User: The target is the bacterial endoribonuclease YoeB: MPKVLLSARAFNDFMYWAHNDRKILDKINALLNDIERNGVMNGIGKPERLKHEEGYSRRINDEHRMIYKMKGDVIAVKSCKGHYEDK
The starting nanobody, numbered sequentially, is: QVQLQESGGGLVQAGGSLRLSCAASGRTSGLYLMGWFRQAPGKEREFVAAVWLEDGTTYYADSVKGRFTISRDNAKNTVFLQMNSLKPEDTAVYYCAGLEFRGRGGGGNIKAYWGKGTQVTVSS

Modelled complex:
Amino acid sequence: MPKVLLSARAFNDFMYWAHNDRKILDKINALLNDIERNGVMNGIGKPERLKHEEGYSRRINDEHRMIYKMKGDVIAVKSCKGHYEDK
Amino acid sequence: QVQLQESGGGLVQAGGSLRLSCAASGRTSGLYLMGWFRQAPGKEREFVAAVWLEDGTTYYADSVKGRFTISRDNAKNTVFLQMNSLKPEDTAVYYCAGLEFRGRGGGGNIKAYWGKGTQVTVSS
Repeated sequence: MPKVLLSARAFNDFMYWAHNDRKILDKINALLNDIERNGVMNGIGKPERLKHEEGYSRRINDEHRMIYKMKGDVIAVKSCKGHYEDK
Repeated sequence: QVQLQESGGGLVQAGGSLRLSCAASGRTSGLYLMGWFRQAPGKEREFVAAVWLEDGTTYYADSVKGRFTISRDNAKNTVFLQMNSLKPEDTAVYYCAGLEFRGRGGGGNIKAYWGKGTQVTVSS
């Protein structure tokens, strides 16, 4: 079972949602569960590979994405607030 | 299932020091990350510092690096924030934060907890 590692930015983002909108927090947890079950390129949240760095994205909603990479079977979350600009 | 209780806030002159504590109680075995946020009047709550409870790895906001130190007790139920060289801009309510990871029971599931906050006031 994969563990989840949060960067300092990801911890800040996650606690922002815990304070301001728990439904977003629930969506992030759903995305984490989906990655565990379906891998990085299948499942909910329109899985995408990042173009210019190692990692993947999942859509939380129209405004926000979860950016992460895999370290073995650990999900390493880089951020979970804002729109990632890796084009 | 987890309660967080802060203590150690108060009034201090600029250049002084305070030490905050946050005690976790209840079902604490799943806590893996604890930290501090702060909120000044009219501002968003902002990250200050965090510690991974298992291995002691620490993170700091740039604005507090070199002045604040986060640490934990041996039982990993209490975290401390040593605040040195305090400035008026450090004035805020300081909130303890905690993350509990439950693992498989429905997949990865992270629960977030907040304390009620403790006031820190730094006078010039």

Expert: Every structure, gain, loss and neutral result here is computed rather than measured.

User: Would p.Leu33Ala, p.Trp52Tyr and p.Glu54Lys together make the nanobody bind better or worse?

Expert: Worse, by prediction. In CDR1, Ala33 still meets target Phe11, but with less hydrophobic bulk. In CDR2, Tyr52 trades contact with target Leu5 for packing and a backbone hydrogen bond at Leu6. Position 54 stays uninvolved. No swap can be blamed individually.

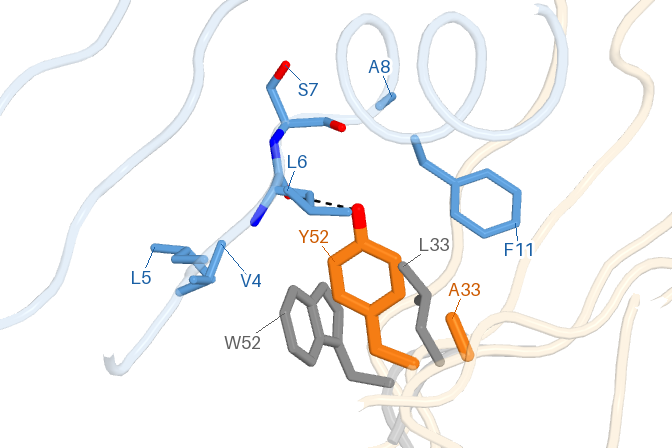
p.Trp52Tyr and p.Leu33Ala near target Leu5, Leu6 and Phe11, with old side chains gray, new ones orange and target residues blue. Here and below, any dashes link polar atoms that lie close in one sampled model; only those that persist from model to model count as bonds in the text.

User: How does p.Gly108Leu, in CDR3, affect the bound state?

Expert: It is predicted to stabilise it. Glycine offers only a backbone hydrogen bond to target Asn33. Leucine keeps that, adds another to Asn29, and packs against target Met1, Pro2 and Leu32, probably burying exposed hydrophobic surface. This becomes the baseline.

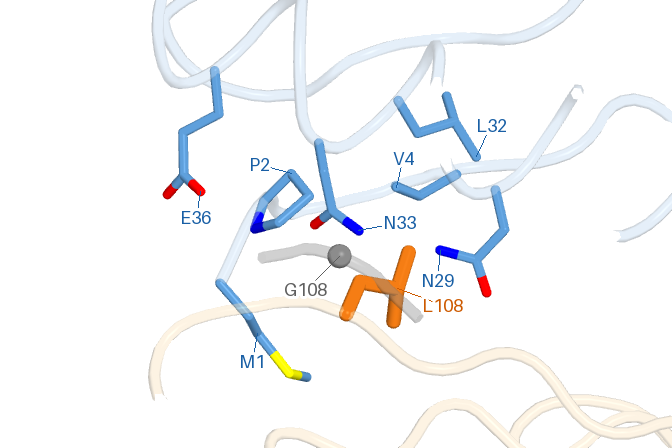
p.Gly108Leu with target Met1, Pro2, Asn29, Leu32 and Asn33.

User: Is p.Phe101Tyr predicted to bind better?

Expert: No, worse. This CDR3 ring leaves target Val4 and Leu6 for Pro2, while binder Leu108 loses its hold on target Met1, Pro2 and Asn29. The added hydroxyl may suit that hydrophobic spot poorly.

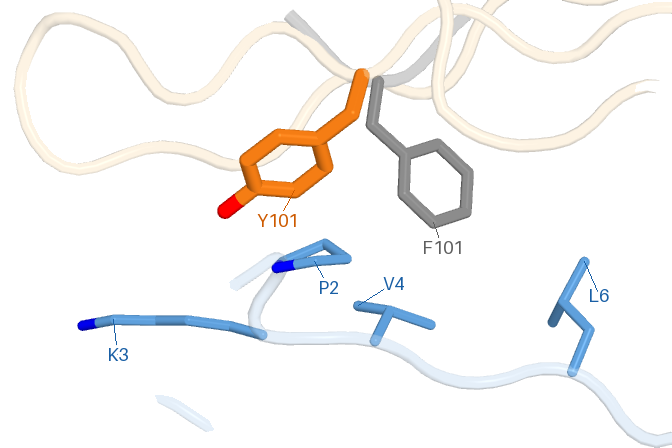
p.Phe101Tyr with target Pro2, Val4 and Leu6.

User: What is the net effect of p.Arg102His, p.Gly107Ala and p.Tyr113Asp?

Expert: A large predicted loss. These CDR3 positions only graze the target, and binder Leu33 slips off target Leu6. Such small contact changes don't explain the drop.

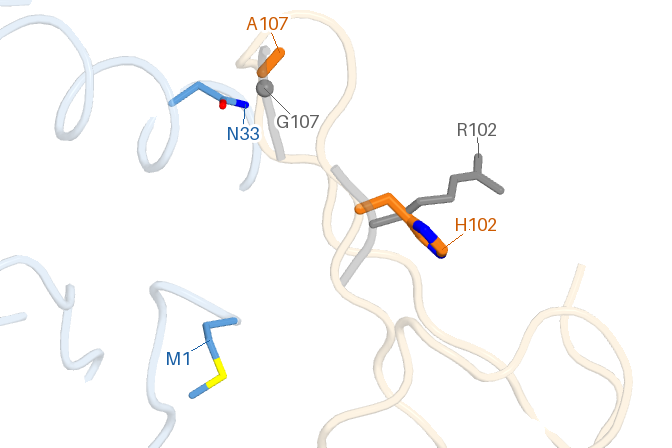
p.Gly107Ala and p.Arg102His with target Met1 and Asn33.

User: Would p.Leu99Trp, p.Gly106Ile and p.Ala112Tyr improve or weaken binding?

Expert: Predicted binding is far weaker, with no reliable pose. In the baseline's CDR3, Leu99 nestles against target Phe11, Phe14 and Met15, Ala112 meets Met15, and Gly106 brushes Met1. Every swap adds bulk, so crowding is plausible.

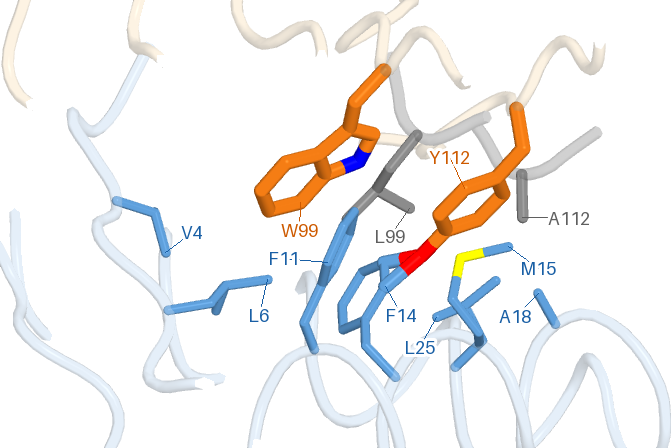
p.Leu99Trp and p.Ala112Tyr with target Phe11, Phe14 and Met15.

User: What do p.Tyr32His, p.Leu99Gly and p.Leu108Phe do to the bound state?

Expert: They strongly destabilise the modelled complex, and the pose moves. His32 loses tyrosine's hydrogen bonds to the target backbone at Val4 and Leu6, and Gly99 gives up leucine's hydrophobic packing. Phe108 reaches target Lys3, Val4, Glu36 and Ile75, apparently without compensating.

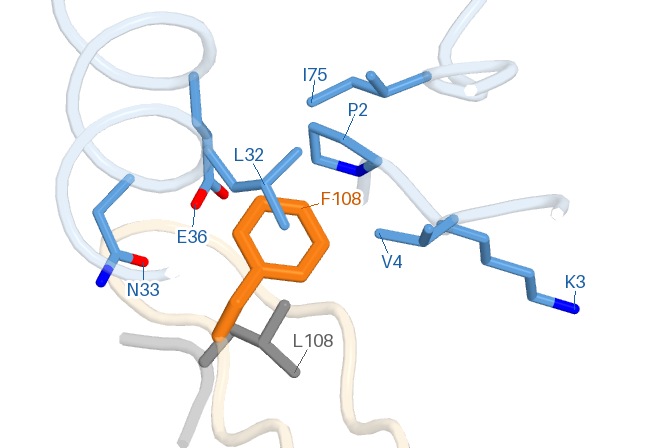
p.Leu108Phe with target Lys3, Val4, Leu32, Glu36 and Ile75.

User: Do p.Gly98Leu, p.Leu108His and p.Ile110Tyr give a better predicted binder?

Expert: No, a far worse one. His108 hydrogen-bonds to target Glu36 but abandons Met1 and Pro2. Tyr110 leaves target Phe14 for Val4 and Leu32, and binder Phe101 loses its packing, perhaps displaced by the new ring. Position 98 still just skims target Met15.

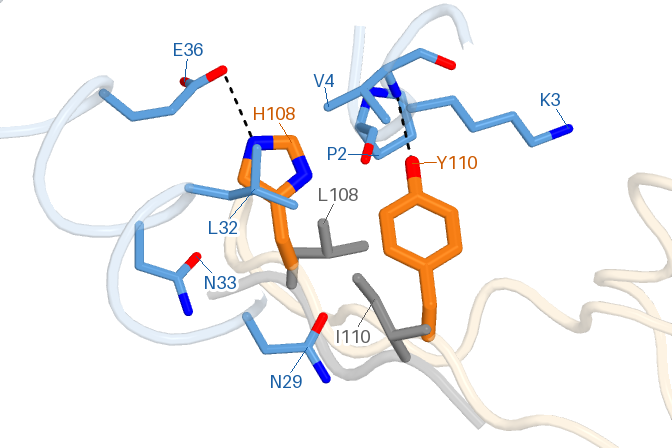
p.Leu108His and p.Ile110Tyr with target Val4, Leu32 and Glu36.

User: What is the net result of p.Tyr32Phe, p.Gly98Leu and p.Tyr113Lys?

Expert: No net effect is predicted, so the baseline stays. Lacking the hydroxyl, Phe32 loses its hydrogen bonds and packing, while framework Trp114 gains a hydrogen bond to target Met15's backbone, possibly compensating. Positions 98 and 113 remain marginal. Leu98 is tolerated here, suggesting the previous loss came from positions 108 or 110.

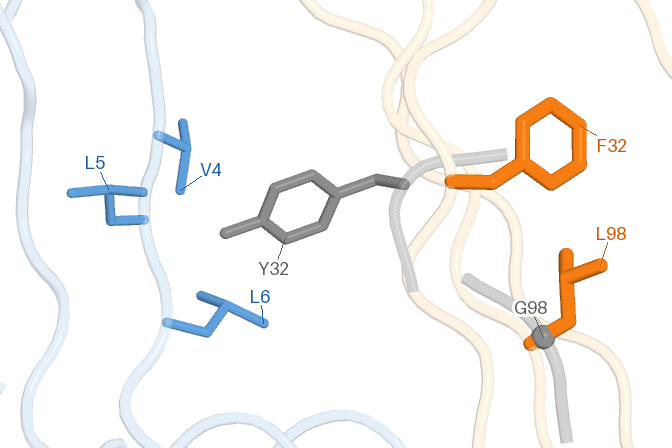
p.Tyr32Phe and p.Gly98Leu with target Val4, Leu5 and Leu6.

User: Would p.Leu99Phe alone bind better or worse than the baseline?

Expert: Far worse by prediction, with no trustworthy pose. Hydrophobicity alone seems insufficient beside target Phe11, Phe14 and Met15. Together with the tryptophan and glycine variants, this suggests a space fitted to leucine's size and shape.

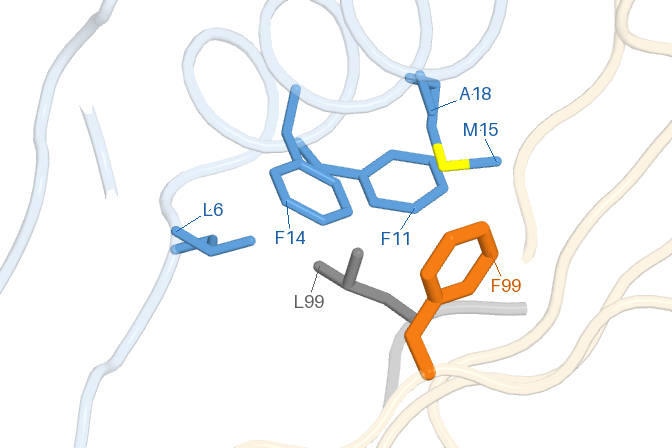
p.Leu99Phe with target Phe11, Phe14 and Met15.

User: How do p.Gly106Ser, p.Asn109Ala and p.Tyr113Phe affect the complex?

Expert: They are predicted to destabilise it. Position 106 loses its faint touch on target Met1, and 109 and 113 stay peripheral. Binder Leu108 comes off target Leu32, perhaps through a change in loop shape, but the cause is unclear.

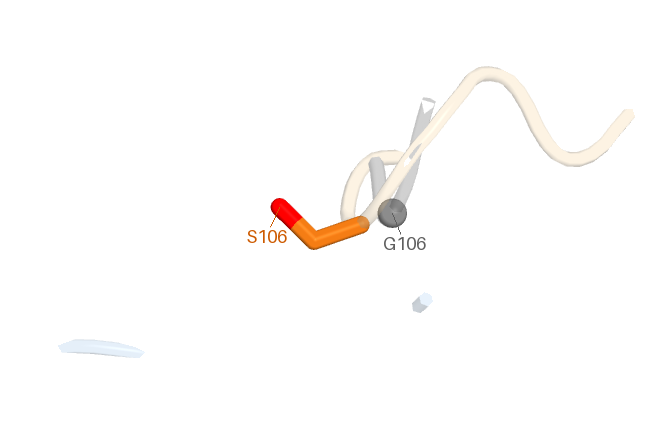
p.Gly106Ser, with no target residue close enough to draw.

User: Are p.Trp52Tyr, p.Gly107Pro and p.Asn109Val predicted to improve binding?

Expert: No, it is comparable, and the baseline stands. Where tryptophan only brushes target Leu6, Tyr52 hydrogen-bonds to its backbone and rests against Leu5. Pro107 and Val109 hardly reach target Asn33 and Asn29. New contacts need not bring a predicted gain.

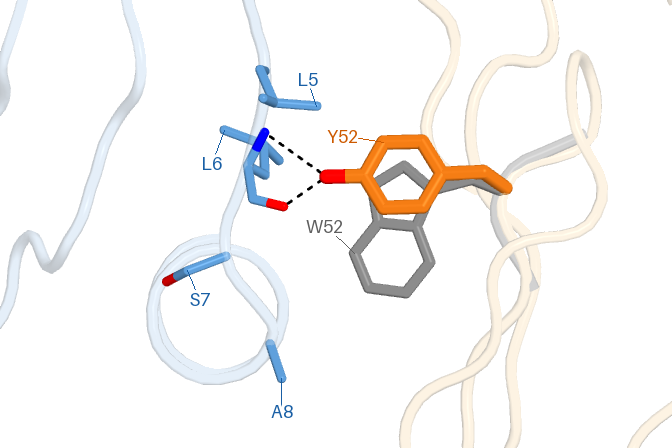
p.Trp52Tyr with target Leu5, Leu6, Ser7 and Ala8.

User: What is the net effect of p.Trp52Ser, p.Asn109Lys and p.Lys111Asn?

Expert: A predicted gain, making this the baseline. Lys109 forms a salt bridge with target Asp26, despite the like charge of target Arg22 nearby. Asn111 hydrogen-bonds to that arginine, which lysine did not contact, and binder Ile110 picks up target Leu25. Ser52 makes no lasting contact. The polar pairings probably help, though none is tested alone.

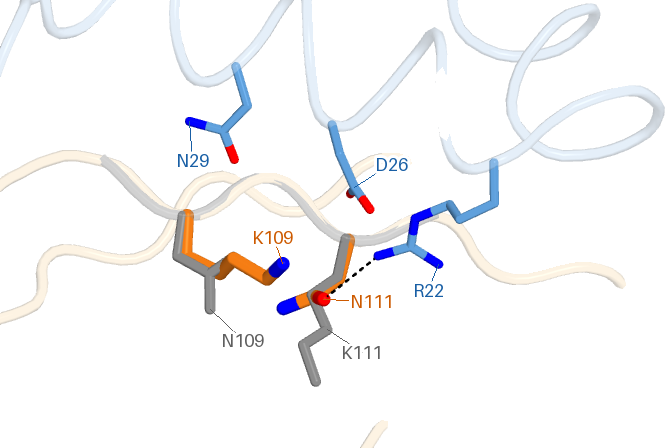
p.Asn109Lys and p.Lys111Asn with target Arg22, Asp26 and Asn29.

User: Would p.Ser52Trp, p.Gly107Arg and p.Ala112Tyr bind better or worse?

Expert: Better, by prediction, and all are carried forward. Alanine met only target Met15, whereas Tyr112 spreads across Met15, Ala18, Arg22 and Leu25. The restored Trp52 hydrogen-bonds to target Leu6's backbone and covers Ser7 and Ala8. Arg107 leans on target Asn33, and binder Gly106 pairs with target Met1's backbone, although Asn111 loses its hydrogen bond. Wider coverage likely explains the gain, and Tyr112's presence suggests it was not the main problem in the Trp99 variant.

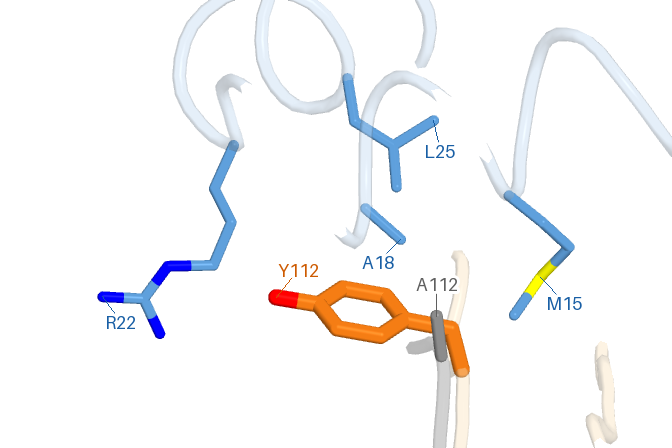
p.Ala112Tyr with target Met15, Ala18, Arg22 and Leu25.

User: What does p.Trp52Phe do to the bound state?

Expert: It greatly destabilises it in the prediction. Phenylalanine cannot donate a hydrogen bond to target Leu6, and it leaves Ser7 and Ala8 for Leu5, which binder Tyr32 vacates. Since serine was tolerated earlier, a misplaced ring or the changed CDR3 may matter as much as the missing bond.

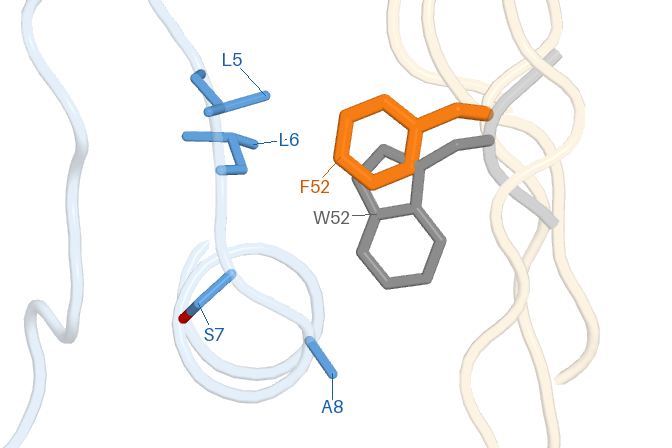
p.Trp52Phe with target Leu5, Leu6, Ser7 and Ala8.

User: Is the variant with p.Gly98Val, p.Phe101Asp and p.Tyr112Arg predicted to be better?

Expert: No, far worse, with no dependable pose. Asp101 puts a charge where phenylalanine lay against target Val4, Leu6 and Phe14. Arg112 replaces a ring with a positive charge near target Arg22. Either could be costly, and Val98, at a marginal position, cannot be excluded.

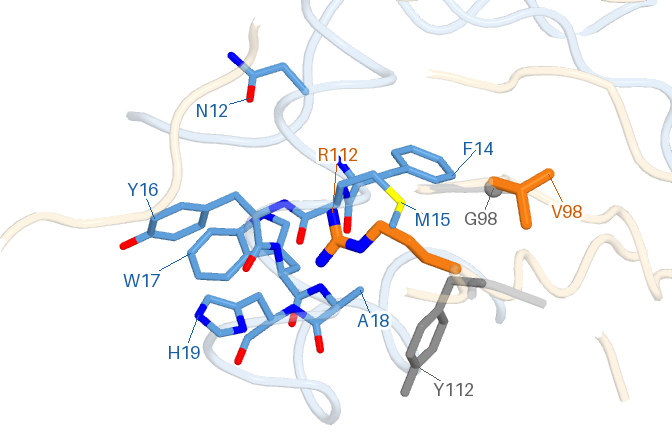
p.Tyr112Arg and p.Gly98Val laid onto the baseline's pose, with target Phe14, Met15, Ala18 and His19.

User: What is the net effect of p.Thr57Ile?

Expert: Essentially none is predicted. Neither side chain at this CDR2 position keeps contact with the target, so the extra hydrophobicity probably has nothing to act on. Threonine stays.

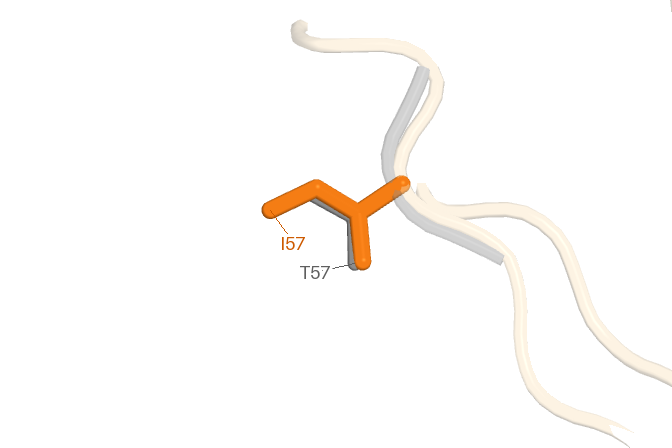
p.Thr57Ile, with no target residue near enough to show.

User: Would p.Tyr32Lys, p.Gly106Leu and p.Ile110Lys bind better or worse?

Expert: Far worse by prediction, with no credible pose. Lysines replace Tyr32, which lay along target Leu5 and Leu6, and Ile110, which sat against target Phe14, Leu25 and Asn29. Burying charge there is probably unfavorable, and Leu106 may disturb the backbone pairing with target Met1.

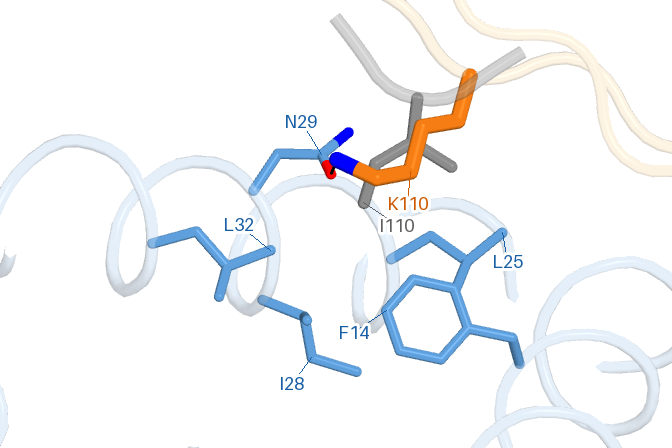
p.Ile110Lys with target Phe14, Leu25 and Asn29.

User: Which design is best overall, and what does this target want?

Expert: The baseline from step 13, which has a confidently modelled interface and is predicted to bind far better than the start. It carries p.Gly107Arg, p.Gly108Leu, p.Asn109Lys, p.Lys111Asn and p.Ala112Tyr.

Its sequence is: QVQLQESGGGLVQAGGSLRLSCAASGRTSGLYLMGWFRQAPGKEREFVAAVWLEDGTTYYADSVKGRFTISRDNAKNTVFLQMNSLKPEDTAVYYCAGLEFRGRGGRLKINYYWGKGTQVTVSS

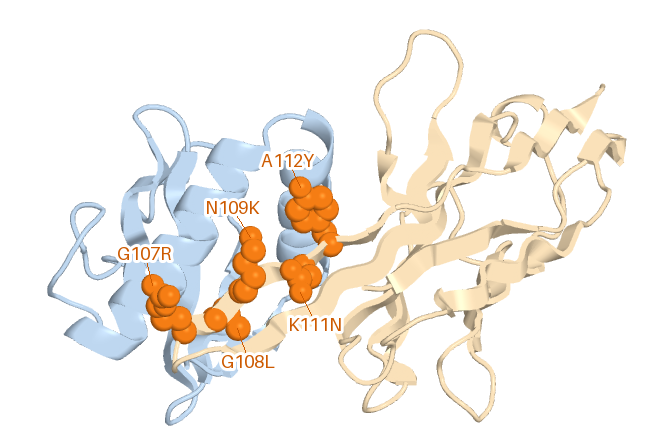
The final complex, with the target pale blue, the binder pale orange and side chains that differ from the start as orange spheres.

The predictions favor close-fitting hydrophobic cover of the target helix bearing Phe11, Phe14 and Met15, supplied by binder Leu33, Phe37, Phe47, Leu99 and Trp114. Along the target strand from Val4 to Leu6, they favor Phe101 for packing, with Tyr32 and Trp52 as rings that also hydrogen-bond to the backbone.

Against the target helix from Arg22 to Asn33, they favor aliphatic Leu108 and Ile110, whose backbones also make hydrogen bonds, a broad Tyr112, and Lys109 facing target Asp26. Of the retained swaps, only Leu108 is supported by a single-swap step.

The clearest things to avoid are phenylalanine at binder positions 99 and 52 and tyrosine at 101. Combined swaps also argue against shrinking Leu99, putting rings at 108 or 110, and placing charges on the hydrophobic contacts.